# Nanobody mutations against Aquifex aeolicus tRNA-specific adenosine deaminase

The target is tRNA-specific adenosine deaminase from Aquifex aeolicus: MGKEYFLKVALREAKRAFEKGEVPVGAIIVKEGEIISKAHNSVEELKDPTAHAEMLAIKEACRRLNTKYLEGCELYVTLEPCIMCSYALVLSRIEKVIFSALDKKHGGVVSVFNILDEPTLNHRVKWEYYPLEEASELLSEFFKKLRNNII

The starting nanobody, numbered sequentially along its chain: QLQLVESGGGLVQPGGSLRLSCEASGFTSREYSMAWYRQAPGKQRELVAFISSNGDTYYADSVKGRFTISRDNAKNTVYLQMNSLRPEDTAIYYCAKLGSESPSKNSGYWGKGTPVTVSS

Predicted structure:
Amino acid sequence: MGKEYFLKVALREAKRAFEKGEVPVGAIIVKEGEIISKAHNSVEELKDPTAHAEMLAIKEACRRLNTKYLEGCELYVTLEPCIMCSYALVLSRIEKVIFSALDKKHGGVVSVFNILDEPTLNHRVKWEYYPLEEASELLSEFFKKLRNNII
Amino acid sequence: QLQLVESGGGLVQPGGSLRLSCEASGFTSREYSMAWYRQAPGKQRELVAFISSNGDTYYADSVKGRFTISRDNAKNTVYLQMNSLRPEDTAIYYCAKLGSESPSKNSGYWGKGTPVTVSS
Repeated sequence: MGKEYFLKVALREAKRAFEKGEVPVGAIIVKEGEIISKAHNSVEELKDPTAHAEMLAIKEACRRLNTKYLEGCELYVTLEPCIMCSYALVLSRIEKVIFSALDKKHGGVVSVFNILDEPTLNHRVKWEYYPLEEASELLSEFFKKLRNNII
Repeated sequence: QLQLVESGGGLVQPGGSLRLSCEASGFTSREYSMAWYRQAPGKQRELVAFISSNGDTYYADSVKGRFTISRDNAKNTVYLQMNSLRPEDTAIYYCAKLGSESPSKNSGYWGKGTPVTVSS
């Protein structure tokens, strides 16, 4: 299965977040072509400002694999990870992150900061920007509705 | 040795154009995401434009429609065409090699920058 397939699975999680009034970010973790975990942004539901899709996906994957390190795993996420999630990827020793929209306000990978490219880190998480118009459109729709007090 | 050499900066009047070049050596630039950042005195560095290894591009809102990022893989070079320049585009422009498959010590790499001044 290719990158777009896995990003579309993450996008389905993002749509679930959208329906709950959450910022519509979805994430999945894959190992050897198999999906280990799926999650979506749950900040409002859990009253936890750190309950980003990536954080929840990492926690579940570690639980399912009974390990603290996600070596050989890839994260597929619909929005560029922030500073916190970017460093959580480093801590998890995940091999690669692929994201389908840039976050010009909070992006920790390329847009605002370059956490994964910081030379002093002891683990190198590879990254790829694979744009999907649907991911960007879903985010735009959410913030338009928020601005207009619909959600 | 990895090297990124920026050129093409200078002094230009408002409304003018410049083409910045970033020649890479020691690696194949097409295999990486390549970016232009800029930093004005007293301000934080900001992403201007970015081109992924797949050829997808991104532009900051402040430069959309005026700037174009491109590659010439035969020359191992990335360009930033800057049109309709404004005084607020005044900055040092840096070329960067960003994330891709790499050994642990070949993380991000930035050139020394090329200054651009837009003033009458």

Every structure and outcome here is a computed prediction, and nothing has been measured.

## E to S at position 101, S to T at 104, S to R at 107

In the binder's CDR3, E101 grazes target K126, S104 grazes target R124, and S107 rests against target P119. The candidate scores below the starting design and is dropped. S101 and R107 keep the same partners, while T104 has no lasting contact. Contacts appear elsewhere, so the decline has no clear explanation.

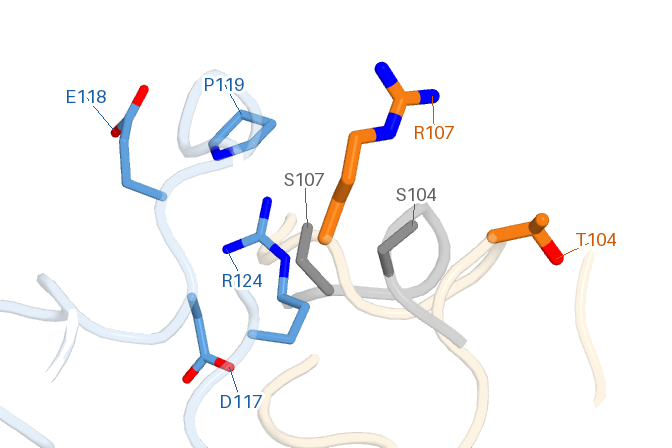
S to R at position 107 and S to T at 104, with old side chains gray, new ones orange, and target D117, E118, P119 and R124 blue. Throughout, dashed lines are the polar contacts of just the one model drawn; the text follows the consensus of the predictions, so the two can differ.

## S to F at position 33, N to F at 54, S to K at 107

S33 in CDR1 lies against target W127, N54 in CDR2 hydrogen-bonds to target E128, and S107 meets target P119. Together the mutations are predicted to be very harmful. No reliable binding pose emerges, possibly because the larger side chains crowd the interface.

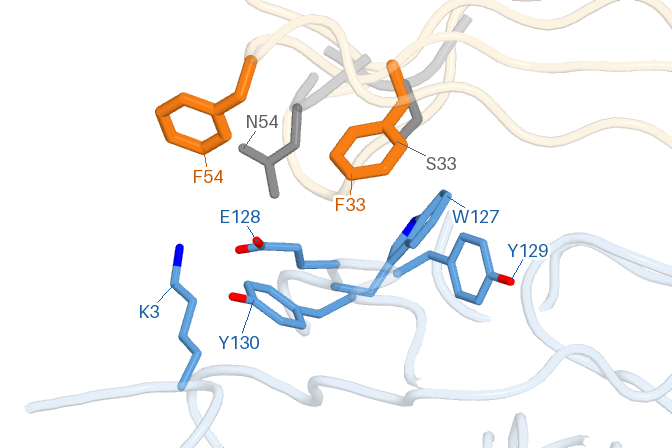
S to F at position 33 and N to F at 54, with target W127, E128 and Y129.

## D to V at position 56, L to N at 98, G to I at 108

D56 in CDR2 contacts target P131. In CDR3, L98 leans on target W127, and G108 shares a backbone hydrogen bond with target D117. This candidate scores far below the start and cannot be placed with confidence. Lost hydrophobic packing or lost glycine flexibility could be responsible.

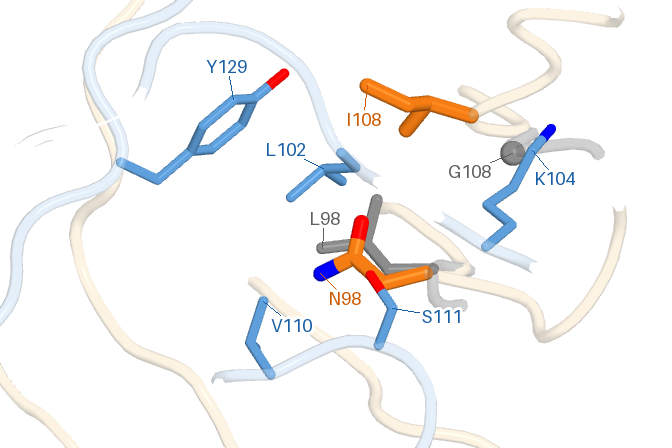
L to N at position 98 and G to I at 108, with the old binder overlaid on the new pose near target L102, V110 and Y129.

## G to I at position 99

The backbone of G99 in CDR3 hydrogen-bonds to target D117. Isoleucine is predicted to be very harmful, and the start remains the best design so far. The pose becomes uncertain, suggesting that a branched side chain fits poorly where the backbone approaches the target.

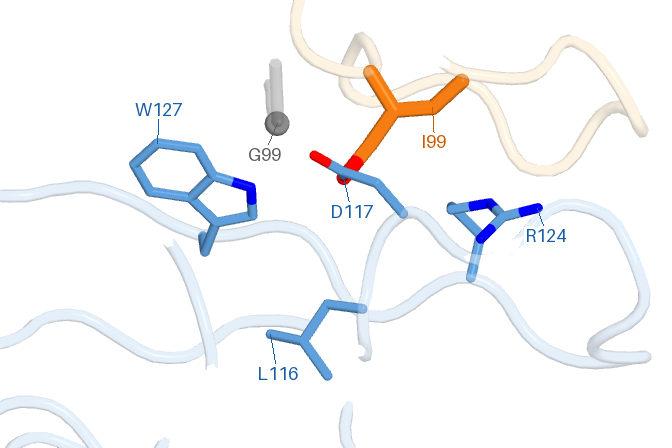
G to I at position 99, with target L116, D117, R124 and W127.

## S to K at position 102, P to T at 103, S to G at 107

Within CDR3, S102 brushes target K126, P103 has no regular partner, and S107 sits against target P119. Scoring far above the start, this candidate becomes the best design so far.

The new residues touch only lightly: K102 and T103 at target K126, and G107 at target D117, P119 and R124. However, binder E101 now packs against target E128, and binder S104 against target R124. Removing a proline and adding a glycine may let the loop settle better, though no mutation can be credited alone.

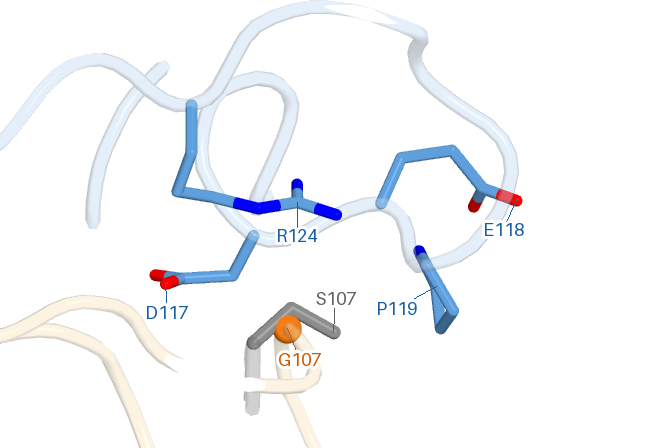
S to G at position 107, with target D117, E118, P119 and R124.

## S to D at position 100

S100 in CDR3 lightly touches target K126 and W127. Aspartate scores far below the best design so far. It grazes target D117 and R124 instead, and binder S33, L47 and F50 each lose packing. Repulsion from target D117 may disturb the fit.

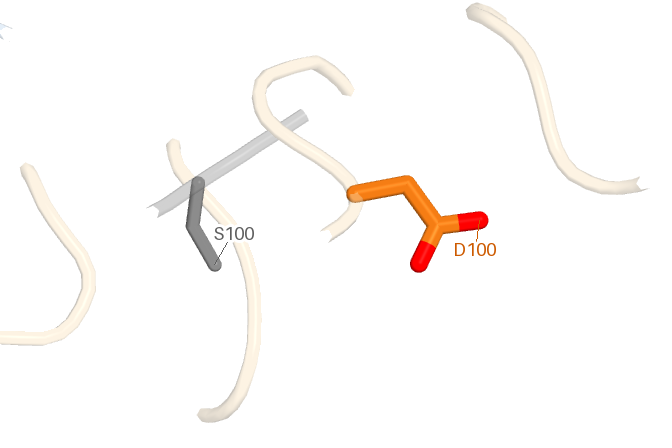
S to D at position 100, with the old binder overlaid on the new pose and no target residue close enough to draw.

## Y to I at position 58, L to I at 98, N to L at 106

Y58 in CDR2 packs against target L102 and Y129. In CDR3, L98 contacts target D117 and W127, while N106 skims target P119. The combination is predicted to be very harmful and yields no dependable pose. Losing the aromatic ring or reshaping the leucine could spoil the packing.

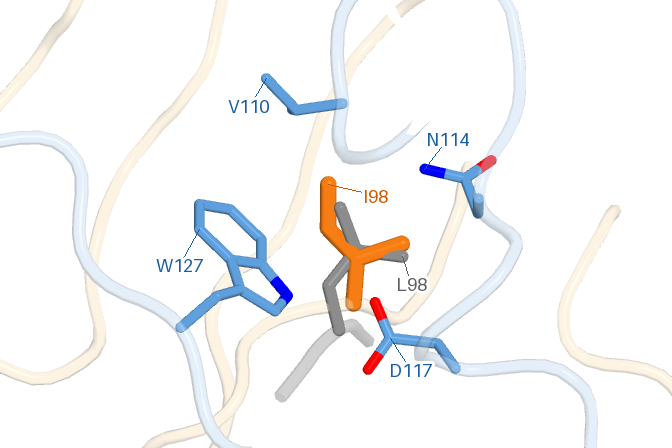
L to I at position 98, with target V110, N114, D117 and W127.

## T to S at position 28, N to G at 54, E to S at 101

T28 in CDR1 has no steady contact, and N54 only grazes target E128. Binder E101 pairs backbones with target W127 but lies against the like-charged target E128. The mutations are predicted to be harmless, scoring about level with the best design so far, and are not kept.

S28 and G54 make no lasting contact. S101 packs against target E128 and bonds through its backbone to target K96, while binder S100 takes over the backbone pairing. Relief from repulsion may be offset by losses, such as binder L98's contact with target D117.

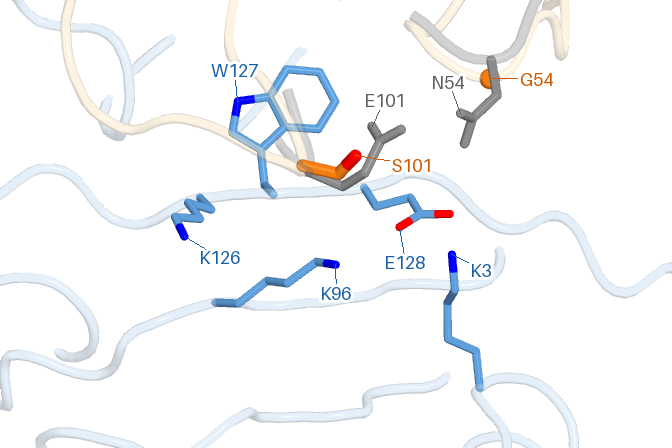
E to S at position 101 and N to G at 54, with target K96, W127 and E128.

## G to V at position 99, G to S at 107, G to Y at 108

Binder G99 and G108 make backbone hydrogen bonds to target D117, which G107 also brushes. The candidate scores far below the best design so far.

V99 keeps its bond, S107 bonds to the backbone of target D117, and Y108 to that of target N114, I115 and E118. Yet the pose shifts, costing packing against target W127 and L102. The added bulk probably displaces the binder.

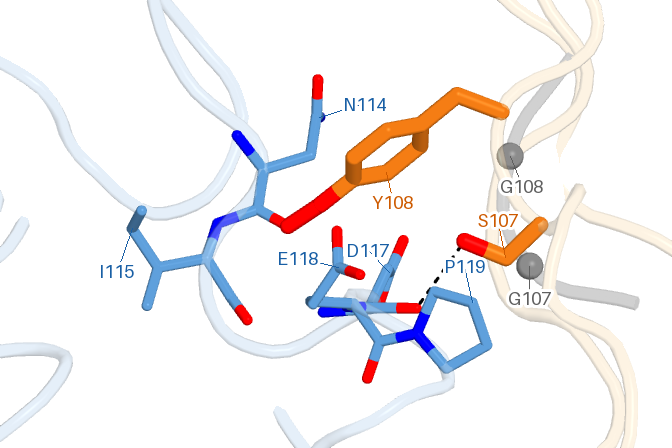
G to Y at position 108 and G to S at 107, with the old binder overlaid on the new pose near target N114, D117 and P119.

## T to I at position 57, E to R at 101, G to S at 107

T57 in CDR2 lacks a steady partner, E101 contacts target W127 and E128, and G107 skims target D117, P119 and R124. This set is predicted to be harmful. I57 stays unengaged, S107 meets target P119, and R101 packs against target E128 but approaches the positive target K3. That repulsion or the lost glycine may explain the result.

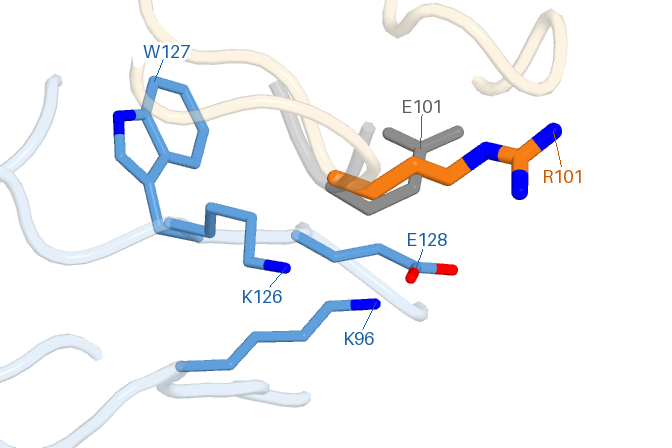
E to R at position 101, with target K96, K126, W127 and E128.

## S to D at position 53

S53 in CDR2 makes no consistent target contact. With aspartate, the candidate scores below the best design so far. D53 makes none either, but binder S33 loses its packing against target W127, as do F50 and Y58 against target L102. The effect appears indirect.

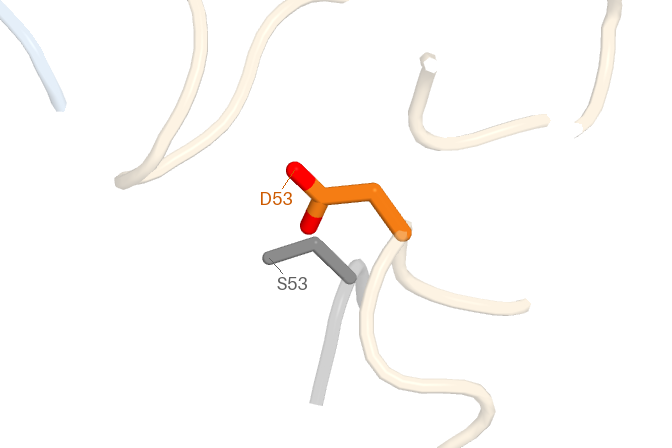
S to D at position 53, with no target residue near enough to draw.

## S to W at position 100

Binder S100 has only glancing contact with target K126 and W127. Tryptophan is predicted to be harmful. It packs against target R124 and K126, but binder E101 and S104 lose their packing against target E128 and R124, respectively. The large ring may gain contact at its neighbours' expense.

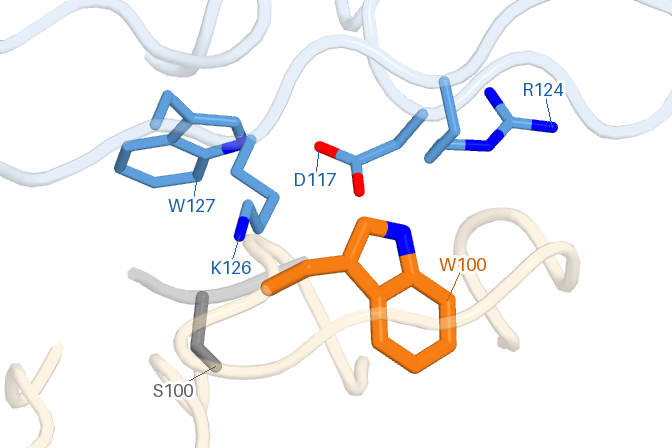
S to W at position 100, with target D117, R124, K126 and W127.

## L to K at position 98

Binder L98 rests against target D117 and W127. Lysine scores far below the best design so far, leaving the pose unresolved. Despite the nearby acid, this spot seems to need leucine's hydrophobic shape, consistent with the asparagine and isoleucine candidates.

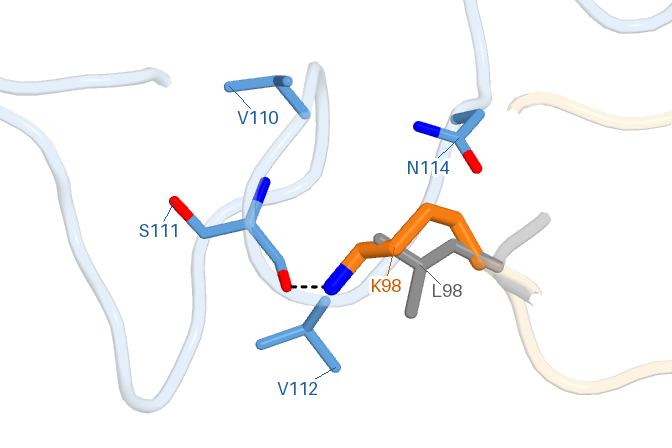
L to K at position 98, with the old binder overlaid on the new pose near target V110, S111, V112 and N114.

## S to H at position 33

Binder S33 sits against target W127. Histidine is predicted to be helpful and joins the best design so far. H33 retains the packing and adds a hydrogen bond to that tryptophan's backbone. Its polar ring probably suits both roles, whereas the phenylalanine tried earlier in combination cannot supply this bond.

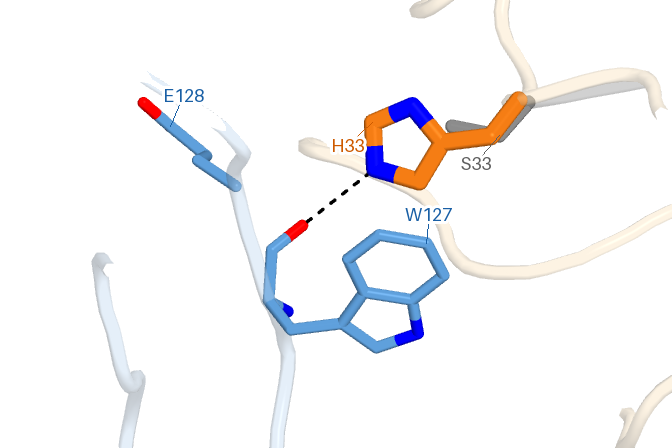
S to H at position 33, with target W127 and E128.

## R to S at position 30, D to V at 56, E to S at 101

R30 in CDR1 has no stable contact, D56 touches target P131, and E101 sits near the like-charged target E128. The candidate scores above the best design so far and is kept.

S30 remains unengaged, while V56 packs against target Y129 and P131. S101 contacts target E128 and makes backbone bonds to target K96 and W127, and binder S100 also pairs backbones with target W127. Better hydrophobic packing and less repulsion are plausible causes. Neither is isolated, and both V56 and S101 also occur in discarded candidates.

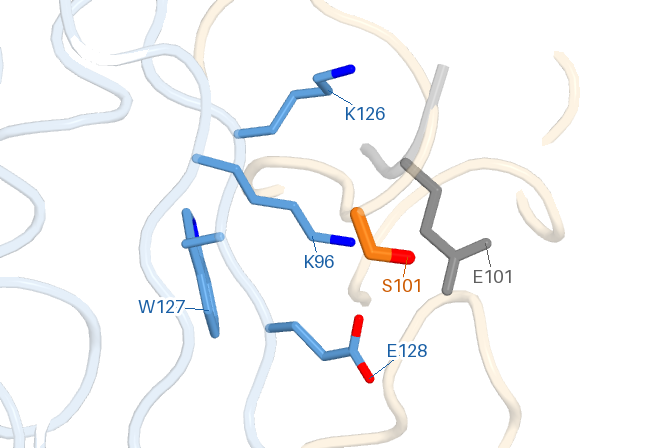
E to S at position 101, with target K96, K126, W127 and E128.

## What this target wants from a binder

The best design overall scores far above the start and has a confidently predicted interface: QLQLVESGGGLVQPGGSLRLSCEASGFTSSEYHMAWYRQAPGKQRELVAFISSNGVTYYADSVKGRFTISRDNAKNTVYLQMNSLRPEDTAIYYCAKLGSSKTSKNGGYWGKGTPVTVSS

It carries S30, H33, V56, S101, K102, T103 and G107.

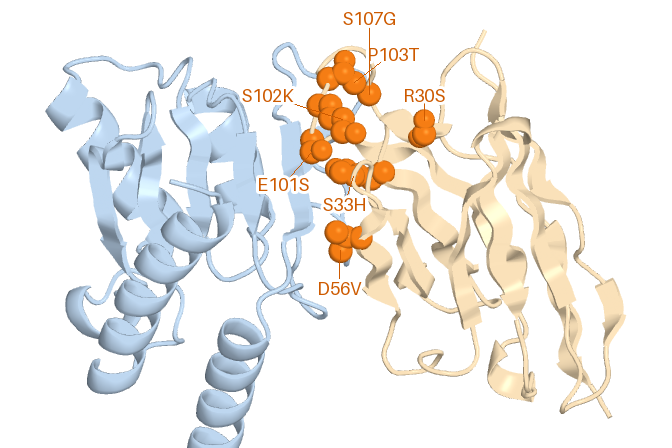
The final complex, with the target pale blue, the binder pale orange and mutated side chains as orange spheres.

The predictions favor hydrophobic and aromatic side chains at binder L47, F50, V56 and Y58, covering target L102, V110, Y129 and P131. Against target W127, they favor leucine at 98 and a hydrogen-bonding histidine at 33. Polar contacts complete this face: binder Y37 bonds to target V110 and N114, N54 bonds to target E128, and D61 forms a salt bridge with target K104.

In CDR3, the predictions favor small residues that let the backbone make the bonds: glycines at 99 and 108 for target D117, and serines at 100 and 101 along the strand carrying target W127. Glycine at 107 is favored in combination with K102 and T103. They disfavor replacing L98, adding bulk at 99 or 100, and placing aspartate at 53 or 100. Extra contacts tend not to help when they cost existing packing against target W127 and L102.